# A nanobody against a glutamine amidotransferase domain, mutation by mutation

The target is a glutamine amidotransferase domain-containing protein from Candidatus Rokubacteria bacterium.

Target sequence: MEVARVGIVGDFDAGYEIHHTSDRALAQLGLRPQWVASSEVSAQRPEERLAGYAGLLIAPASRPYRSIAGVHAAIRFARERGVPLVGT

Starting nanobody, the first template, numbered sequentially along the chain: QVQLQESGGGLVQPGGSLRLSCAASGSSISNYRLGWYRQPPGKQREWVATINTKGLPLYADSVKGRFAISRDNAKNTVYLQMNDLKPEDTAVYYCNAIILFLESWGQGTQVTVSS

Structure prediction before any mutation:
Amino acid sequence: MEVARVGIVGDFDAGYEIHHTSDRALAQLGLRPQWVASSEVSAQRPEERLAGYAGLLIAPASRPYRSIAGVHAAIRFARERGVPLVGT
Amino acid sequence: QVQLQESGGGLVQPGGSLRLSCAASGSSISNYRLGWYRQPPGKQREWVATINTKGLPLYADSVKGRFAISRDNAKNTVYLQMNDLKPEDTAVYYCNAIILFLESWGQGTQVTVSS
């Protein structure tokens, strides 16, 4: 039995404490957080980047996402594929 | 806790076919999201295909049209039908099962595509 990977979709900002808190909270739950930049999610083929995660978290943003289309695609992917999603 | 065992790998010529099986034990797979991954020689493990609890498949672009994932919940088994195999498909193939935030992996089966 292995701890599942959880994708944090968002544009990590080292100066934004909420991003550090999100990372630590998942680790405290025994999960493996991995950041996925919004621009790394293809609007047309989100599965290429997201298929392996047991769940997704949409990170809060301190500024506009690099790709709002990528964020929307991640949300749609989770809904359509039955992947657990947490977001703001 | 589900335990996974792959089988069906082997040596095949380019253009050939293989069917991989992944037998599950310890739990029913009916509520699991299932997938196949592969690790080519000297490379990182890469996603190949997934099939969700409703039986909806997805494929990596490199295998689309050639590979087909399926599940048989009654036999507690997931399959990967691989057609039109190419040398670049050479890898150790792993099956994987995810329920909630728990993830299980098989030990892998070698597929070698070579003349």
């Amino acid at each position: 039995m292995e701890v599942a990977r959880v994708g944090i979709v968002g544009d990590f900002d080292a100066g934004y404490e909420i991003h550090h808190t999100s990372d630590r909270a998942l680790a405290q739950l025994g999960l493996r957080p991995q950041w996925v930049a919004s621009s790394e999610v293809s609007a047309q083929r989100p599965e290429e980047r997201l298929a392996g995660y047991a769940g997704l978290l949409i990170a809060p943003a301190s500024r506009p996402y690099r790709s709002i289309a990528g964020v929307h695609a991640a949300i749609r992917f989770a809904r359509e594929r039955g992947v657990p999603l947490v977001g703001t | 806790q589900v335990q996974l065992q792959e089988s069906g790998g082997g040596l095949v010529q380019p253009g050939g076919s293989l069917r991989l099986s992944c037998a599950a034990s310890g739990s029913s797979i009916s509520n699991y999201r299932l997938g196949w991954y592969r690790q080519p020689p000297g490379k990182q493990r890469e996603w190949v295909a997934t099939i969700n609890t409703k039986g909806l498949p997805l494929y990596a672009d490199s295998v689309k049209g050639r590979f087909a994932i399926s599940r048989d919940n009654a036999k507690n088994t997931v399959y990967l039908q691989m057609n039109d195999l190419k040398p670049e498909d050479t890898a150790v193939y792993y099956c994987n099962a995810i329920i909630l935030f728990l993830e299980s992996w098989g030990q892998g089966t070698q597929v070698t595509v070579s003349s």

All structures here are modelled, and every effect on binding reported below comes from a computed judgement of the interface, not from an experiment.

## CDR2 at position 58

Q: L58 sits in CDR2, the nanobody's second binding loop. What does L58I do?

A: The variant scores below the template, so the template stays as it is. In the template, L58 packs against the target's E47 and R81, lying over the carbon portions of two charged side chains. The model cannot place I58 with confidence, so its contacts can't be compared. Isoleucine is as greasy as leucine and about the same size, so simple chemistry doesn't explain the predicted loss.

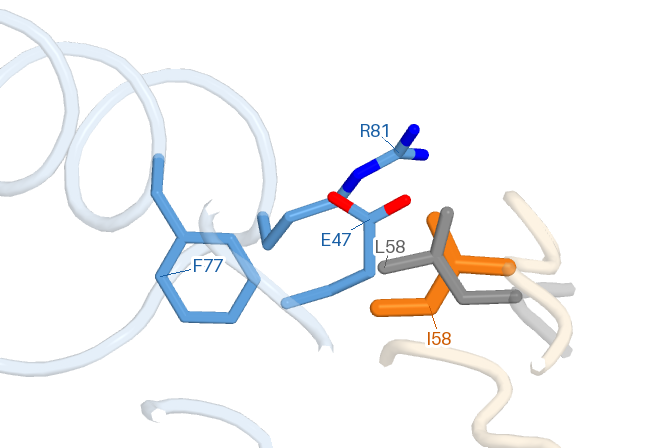
Close-up of L58I, with the old side chain in gray, the new one in orange and the target's E47, F77 and R81 in blue. Dashes in these pictures mark polar contacts in a single prediction; the discussion ignores those that don't recur across predictions.

Q: What if the same residue becomes smaller, as in L58V?

A: Predicted affinity is far lower, and L58 is kept. The template's leucine rests on the target's E47 and R81; for V58 the model offers no reliable position. Valine is still hydrophobic but shorter, so it probably covers less of those two residues. That is an inference from size, since the variant's own contacts are unknown.

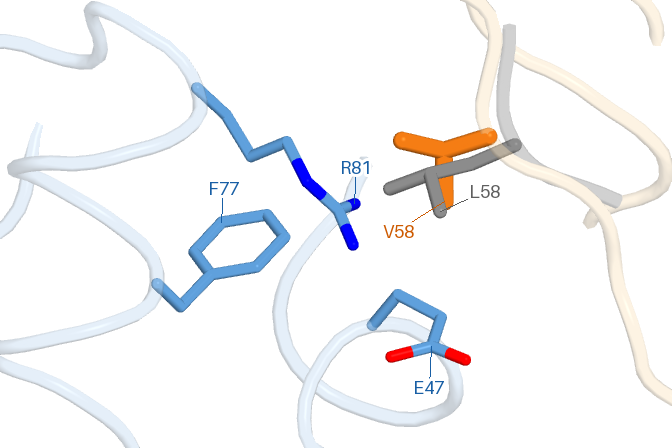
Close-up of L58V, with the target's E47, F77 and R81.

## CDR1 and the start of CDR3

Q: R33 lies in CDR1, the first binding loop. How does R33V fare?

A: It is expected to hurt binding badly, and the template is unchanged. The side chain of R33 hydrogen-bonds to the backbone of the target's A54 and also packs on A54 and V83. The variant has no trustworthy pose to set beside this. A likely reason for the loss is that valine, being nonpolar, cannot replace the arginine's hydrogen bond.

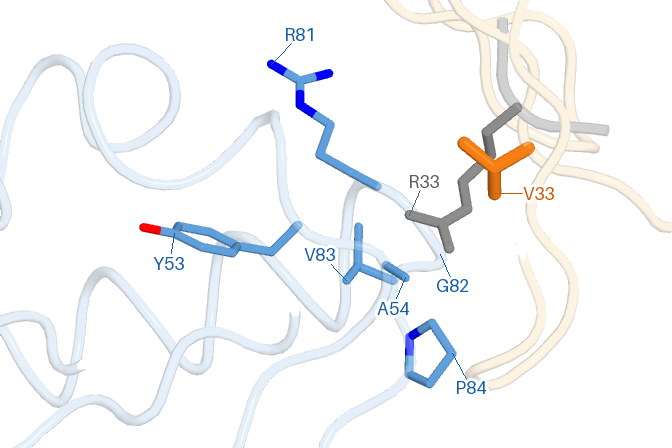
Close-up of R33V, with the target's Y53, A54, R81, G82, V83 and P84.

Q: N96 is at the beginning of CDR3, the third binding loop. What follows from N96A, which trims its side chain to a single methyl group?

A: The variant scores far below the template and is not carried forward. Yet N96 makes no lasting contact with the target in the template, and the modelled placement of A96 is too uncertain to read. The contacts therefore don't explain the result. Perhaps the polar asparagine helps hold CDR3 in shape from within the nanobody, but nothing here shows that directly.

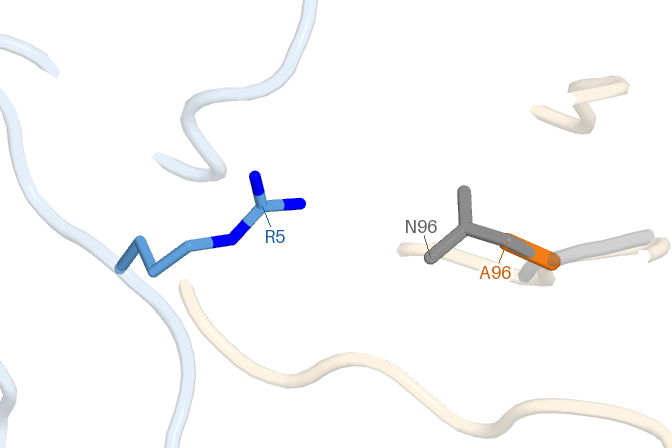
Close-up of N96A, with the variant laid onto the earlier design's pose and the target's R5 drawn.

## CDR2, with one change in CDR3

Q: Position 58 can also be made larger and aromatic. What does L58F do?

A: A large predicted loss follows, and leucine remains in the template. L58 packs on the target's E47 and R81, while F58 has no dependable modelled position. Phenylalanine is bulkier and flat, so it may not fit the space that leucine fills. This suggests a site sensitive to size.

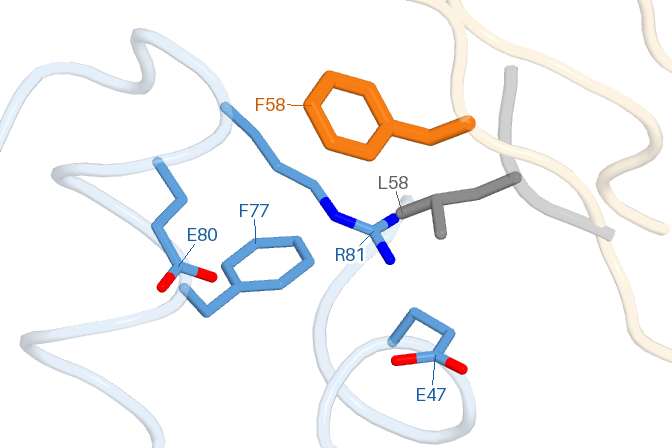
Close-up of L58F, with the target's E47, F77, E80 and R81.

Q: Two mutations arrive together: P57A in CDR2 and L102Y near the end of CDR3. How does the pair score?

A: Far below the template, so neither is kept. P57 has only a marginal contact with the target's R81, whereas L102 packs on M1 at the target's N-terminus. The variant's pose is unclear at both positions. Tyrosine adds bulk and a polar group where a greasy side chain sat, which could be unwelcome, but the pair was tried only together, so the loss can't be assigned to either mutation.

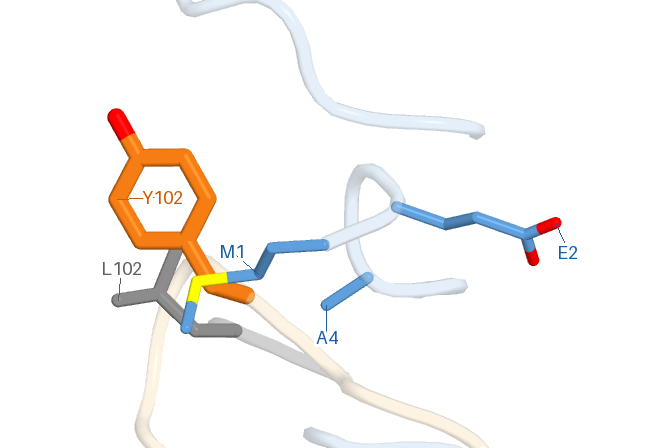
Close-up of L102Y, with the target's M1, E2 and A4.

Q: L56 is in the middle of CDR2. What does L56F change?

A: Predicted affinity is much lower, and the template keeps L56. This residue contacts the target through its own backbone, which hydrogen-bonds to R81. Such a bond doesn't call for a particular side chain, but a bulky aromatic ring could disturb the loop that presents it. That remains a guess, because the model doesn't settle on a pose for F56.

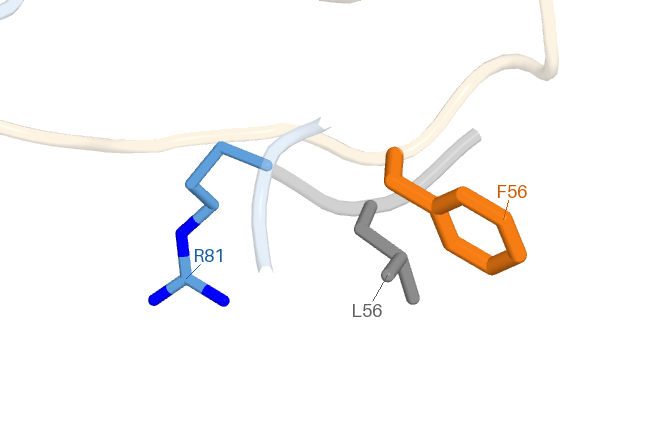
Close-up of L56F, with the target's R81.

Q: Y59 is at the far end of CDR2. What happens with Y59E, which swaps a large aromatic side chain for an acidic one?

A: The variant scores above the template, and E59 is carried forward. Y59 only grazes the target's E48. In the new model, the backbone of E59 hydrogen-bonds to the target's R45. The negative charge may also suit this basic neighbor, though the modelled bond comes from the backbone and not from the new side chain.

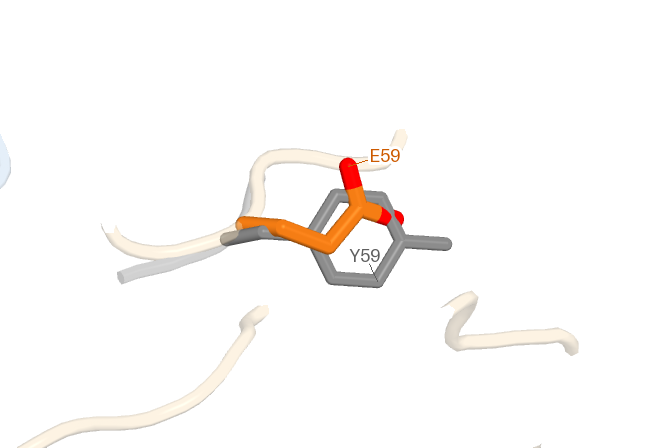
Close-up of Y59E, with no target residue close enough to be drawn.

## CDR3 at the target's N-terminus, and CDR2 again

Q: E103 is near the end of CDR3. What does E103Q do, keeping the length of the side chain but removing its charge?

A: It brings a large predicted gain, and Q103 joins the template. E103 pairs with the target's E2 backbone to backbone and packs on E2 and A4. It also forms salt bridges with R5 and R32, but its negative charge sits close to that of E2. Q103 gives up the salt bridges, keeps the backbone pairing and packing, and adds a side-chain hydrogen bond to E2. Relief from the clash of like charges is the likely reason. Nearby, F101 now packs on the target's P84 and L102 on its V3.

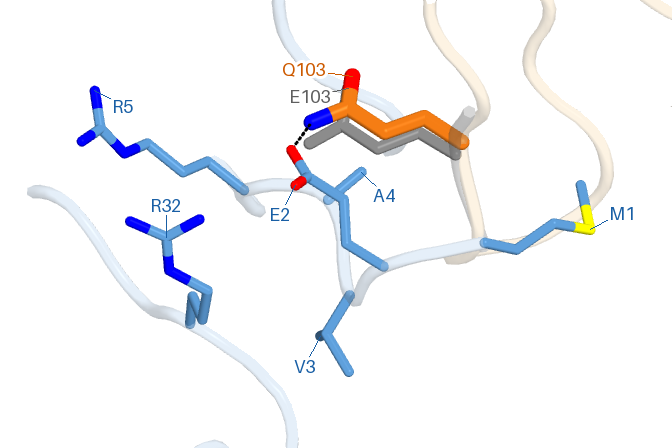
Close-up of E103Q, with the target's M1, E2, V3, A4, R5 and R32.

Q: With E59 and Q103 in place, how does L58I do on the new template?

A: It scores about level with the template, so L58 is retained. I58 packs on the target's E47 and R81 just as L58 does, which fits the similar size and greasiness of the two side chains. The same mutation was predicted to cost binding in the starting design, so its effect seems to depend on the rest of the interface.

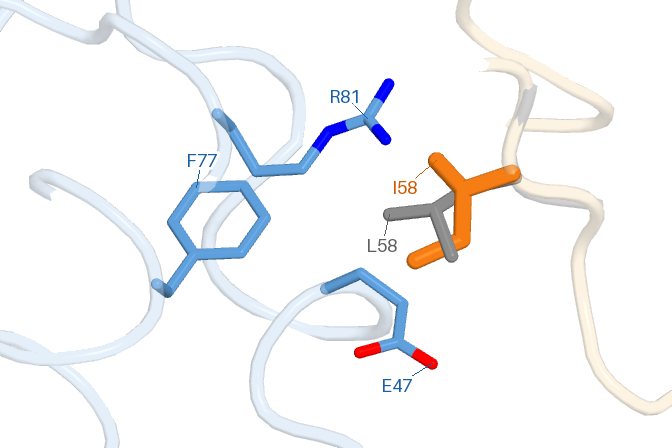
Close-up of L58I on the newer template, with the target's E47, F77 and R81.

Q: What does L102I do in CDR3?

A: This variant is expected to hurt binding severely, and L102 stays. Both side chains pack on the target's M1 and V3. Elsewhere, R33 gains a side-chain hydrogen bond to the backbone of Y53, while F101 loses its packing on P84. These changes don't account for so large a drop. Isoleucine's different branching may fit less well, but the contacts don't show it.

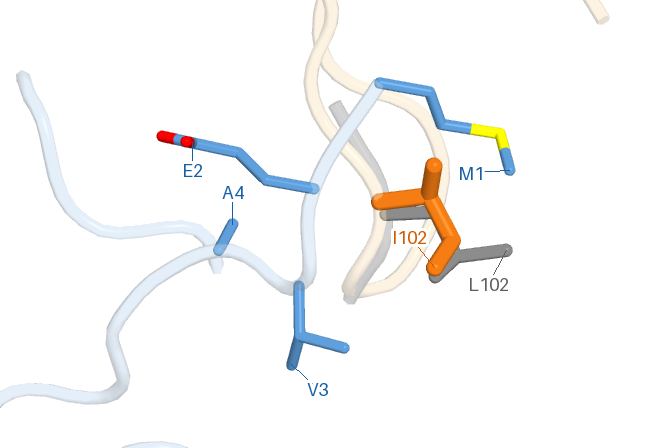
Close-up of L102I, with the target's M1, E2, V3 and A4.

Q: N52 sits early in CDR2. How does N52V, a polar-to-greasy swap, turn out?

A: Predicted affinity falls far below the template's, and N52 is kept. The side chain of N52 hydrogen-bonds to the backbone of the target's R81 and packs on that residue. V52 keeps the packing but cannot make the bond, which plausibly contributes to the loss. There are shifts elsewhere too: R33 gains a hydrogen bond to the backbone of Y53 but no longer packs on A54, and F101 leaves P84.

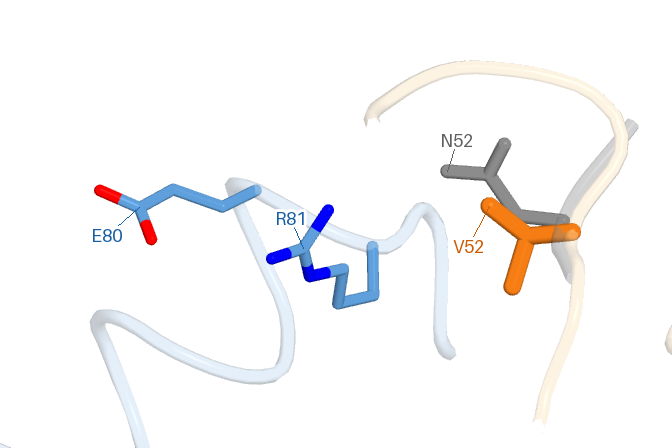
Close-up of N52V, with the target's E80 and R81.

## Changes across the three loops

Q: R33Y in CDR1 and F101L in CDR3 are made together. What is the result?

A: A large predicted loss, with neither mutation carried forward. In the template, R33 hydrogen-bonds to the backbone of the target's A54 and packs on A54 and V83. F101 pairs with A4 through the backbone and packs on V6, L31, A54 and P84. No clear pose emerges for the variant. Leucine is smaller than phenylalanine and lacks its ring, so some packing may be lost, but the two effects can't be separated.

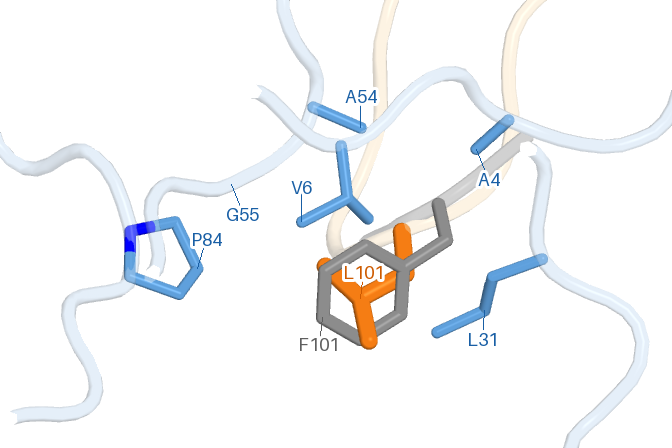
Close-up of F101L, with the target's A4, V6, L31, A54, G55 and P84.

Q: Another pair combines G55S in the nanobody's CDR2 with L100G in CDR3. How does it compare?

A: It scores above the template, and both mutations are carried forward. The contacts don't explain why. Neither the old nor the new residue at 55 holds a steady contact with the target, and position 100 only brushes A54 before and after. The model even loses the backbone bond from E59 to R45 and the packing of F101 on P84. The gain belongs to the pair, as neither mutation was tested alone.

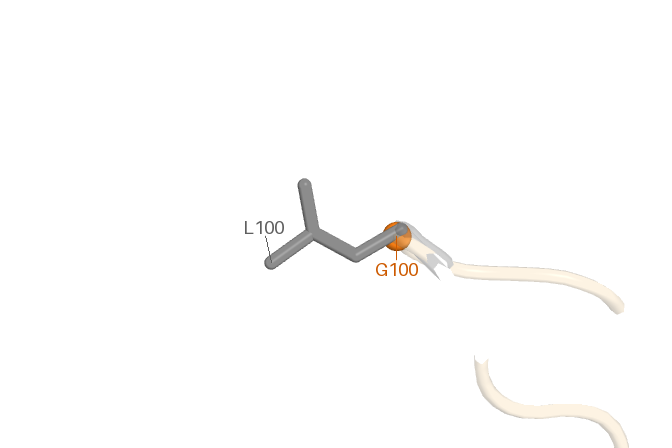
Close-up of L100G, with no target residue close enough to be drawn.

Q: I98 is in the first half of CDR3. What does I98Y do?

A: The variant scores far below the template, which keeps I98. I98 packs on the target's A54. Y98 does so too, and adds packing on A4 and a side-chain hydrogen bond to the backbone of G52. F101 also gains packing on the target's G55 and P84, while R33 loses its packing on A54. More contacts thus accompany a much worse prediction. The extra bulk may strain the fit, but the contacts alone don't reveal the cause.

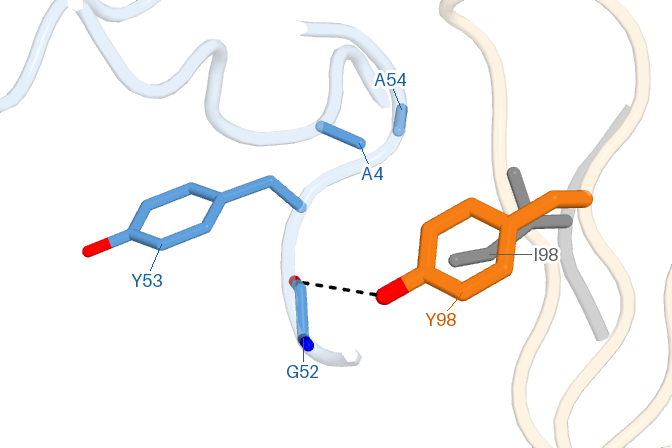
Close-up of I98Y, with the target's A4, G52, Y53 and A54.

## The end of CDR3 and the middle of CDR2

Q: What does L102F do, placing an aromatic ring at position 102?

A: Predicted affinity is practically unchanged, so the template keeps leucine. F102 still packs on the target's M1 and V3, consistent with a greasy surface that accepts either side chain. The neighboring S104 loses its packing on M1, with no clear penalty.

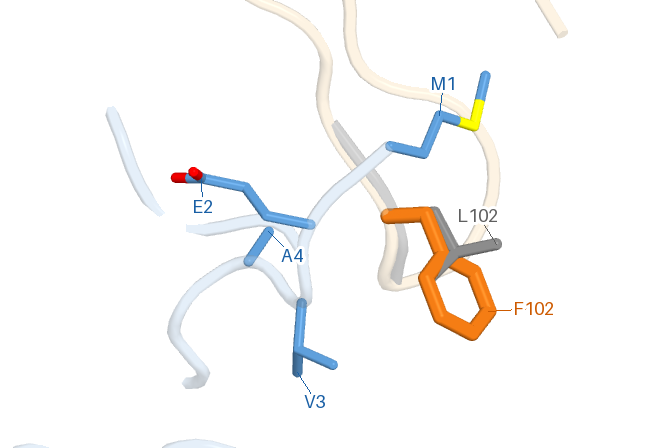
Close-up of L102F, with the target's M1, E2, V3 and A4.

Q: S104 closes this stretch of CDR3. Does the longer polar side chain of S104Q matter?

A: Hardly: it scores on a par with the template and is not adopted. Both S104 and Q104 pack on the target's M1. The backbone bond from E59 to R45 and the packing of F101 on P84 both reappear, yet the prediction barely moves. Those two contacts alone therefore seem a poor guide to the score.

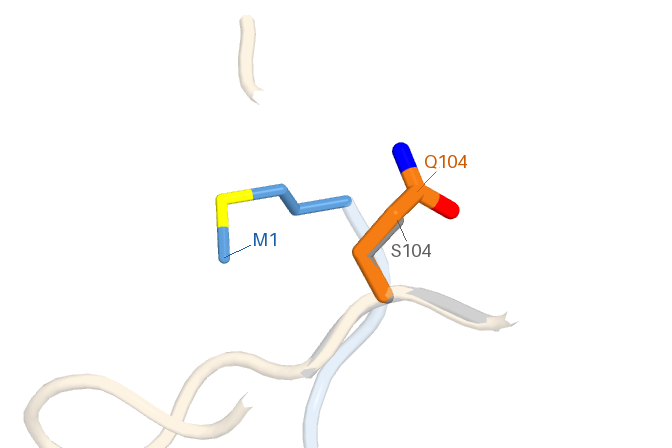
Close-up of S104Q, with the target's M1.

Q: What does L56I do in CDR2?

A: It neither helps nor hurts noticeably, and L56 remains. The backbone at 56 still hydrogen-bonds to the target's R81, as might be expected when one greasy side chain replaces another of similar size. E59 regains its backbone bond to R45, while N52 loses its side-chain bond to the backbone of R81.

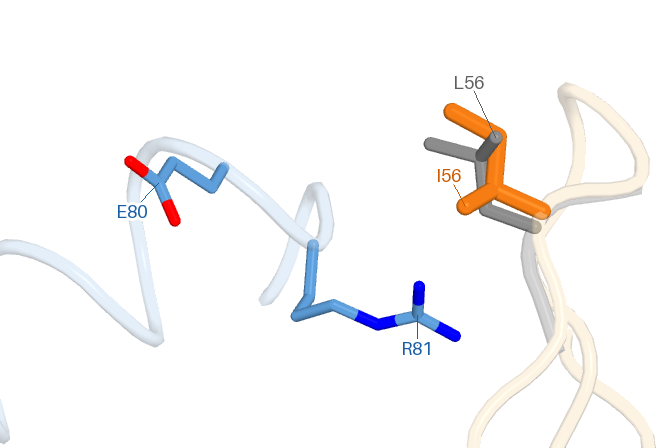
Close-up of L56I, with the target's E80 and R81.

## The best design

The best design carries four mutations from the start: G55S, Y59E, L100G and E103Q. Its predicted affinity is far higher than that of the starting nanobody, and its modelled interface is confident.

Final nanobody sequence: QVQLQESGGGLVQPGGSLRLSCAASGSSISNYRLGWYRQPPGKQREWVATINTKSLPLEADSVKGRFAISRDNAKNTVYLQMNDLKPEDTAVYYCNAIIGFLQSWGQGTQVTVSS

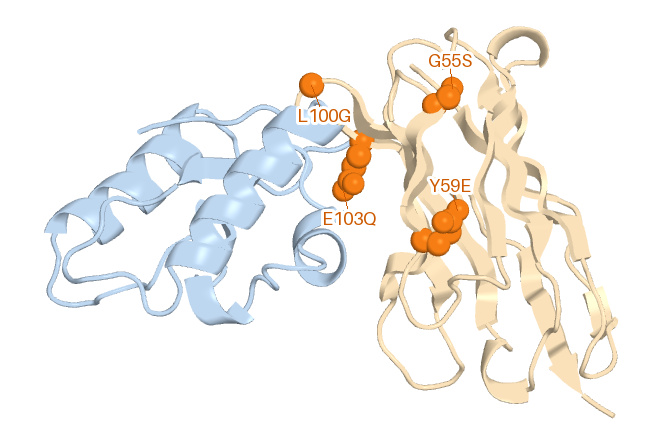
The whole final complex, with the target in pale blue, the nanobody in pale orange and the side chains that differ from the start as orange spheres.

## What this target wants from a binder

At the target's N-terminus, the predictions favor a neutral, polar residue at 103. Q103 can bond to E2 without setting a negative charge against it. Beside it, position 102 needs a greasy side chain over M1 and V3: leucine and phenylalanine score alike, isoleucine far worse. Tyrosine there was tried only alongside P57A, so its own effect is unknown.

Around A54, the predictions favor keeping R33, which combines a hydrogen bond with packing, and I98, whose replacement by tyrosine scores badly despite added contacts. F101 fills a greasy area formed by V6, L31 and A54, but its replacement was tested only together with R33Y.

Over E47 and R81, a mid-sized greasy residue suits position 58. Leucine is the safest choice; isoleucine matches it only in the improved template, and valine and phenylalanine score far worse in the starting one. At 56, leucine and isoleucine are equivalent in the later template, while phenylalanine is a large predicted loss in the earlier one. N52 is worth keeping, although its bond to R81 can vanish from the model without lowering the score, as L56I shows.

Near R45, E59 is favored over tyrosine. N96 also deserves protection, though it doesn't steadily touch the target. S55 and G100 are favored as a pair, for reasons the contacts leave open.

What to avoid, then, is negative charge beside E2, loss of the polar side chains at 33 and 52, and changes of size at 58. A longer list of contacts is not by itself a sign of a better predicted binder.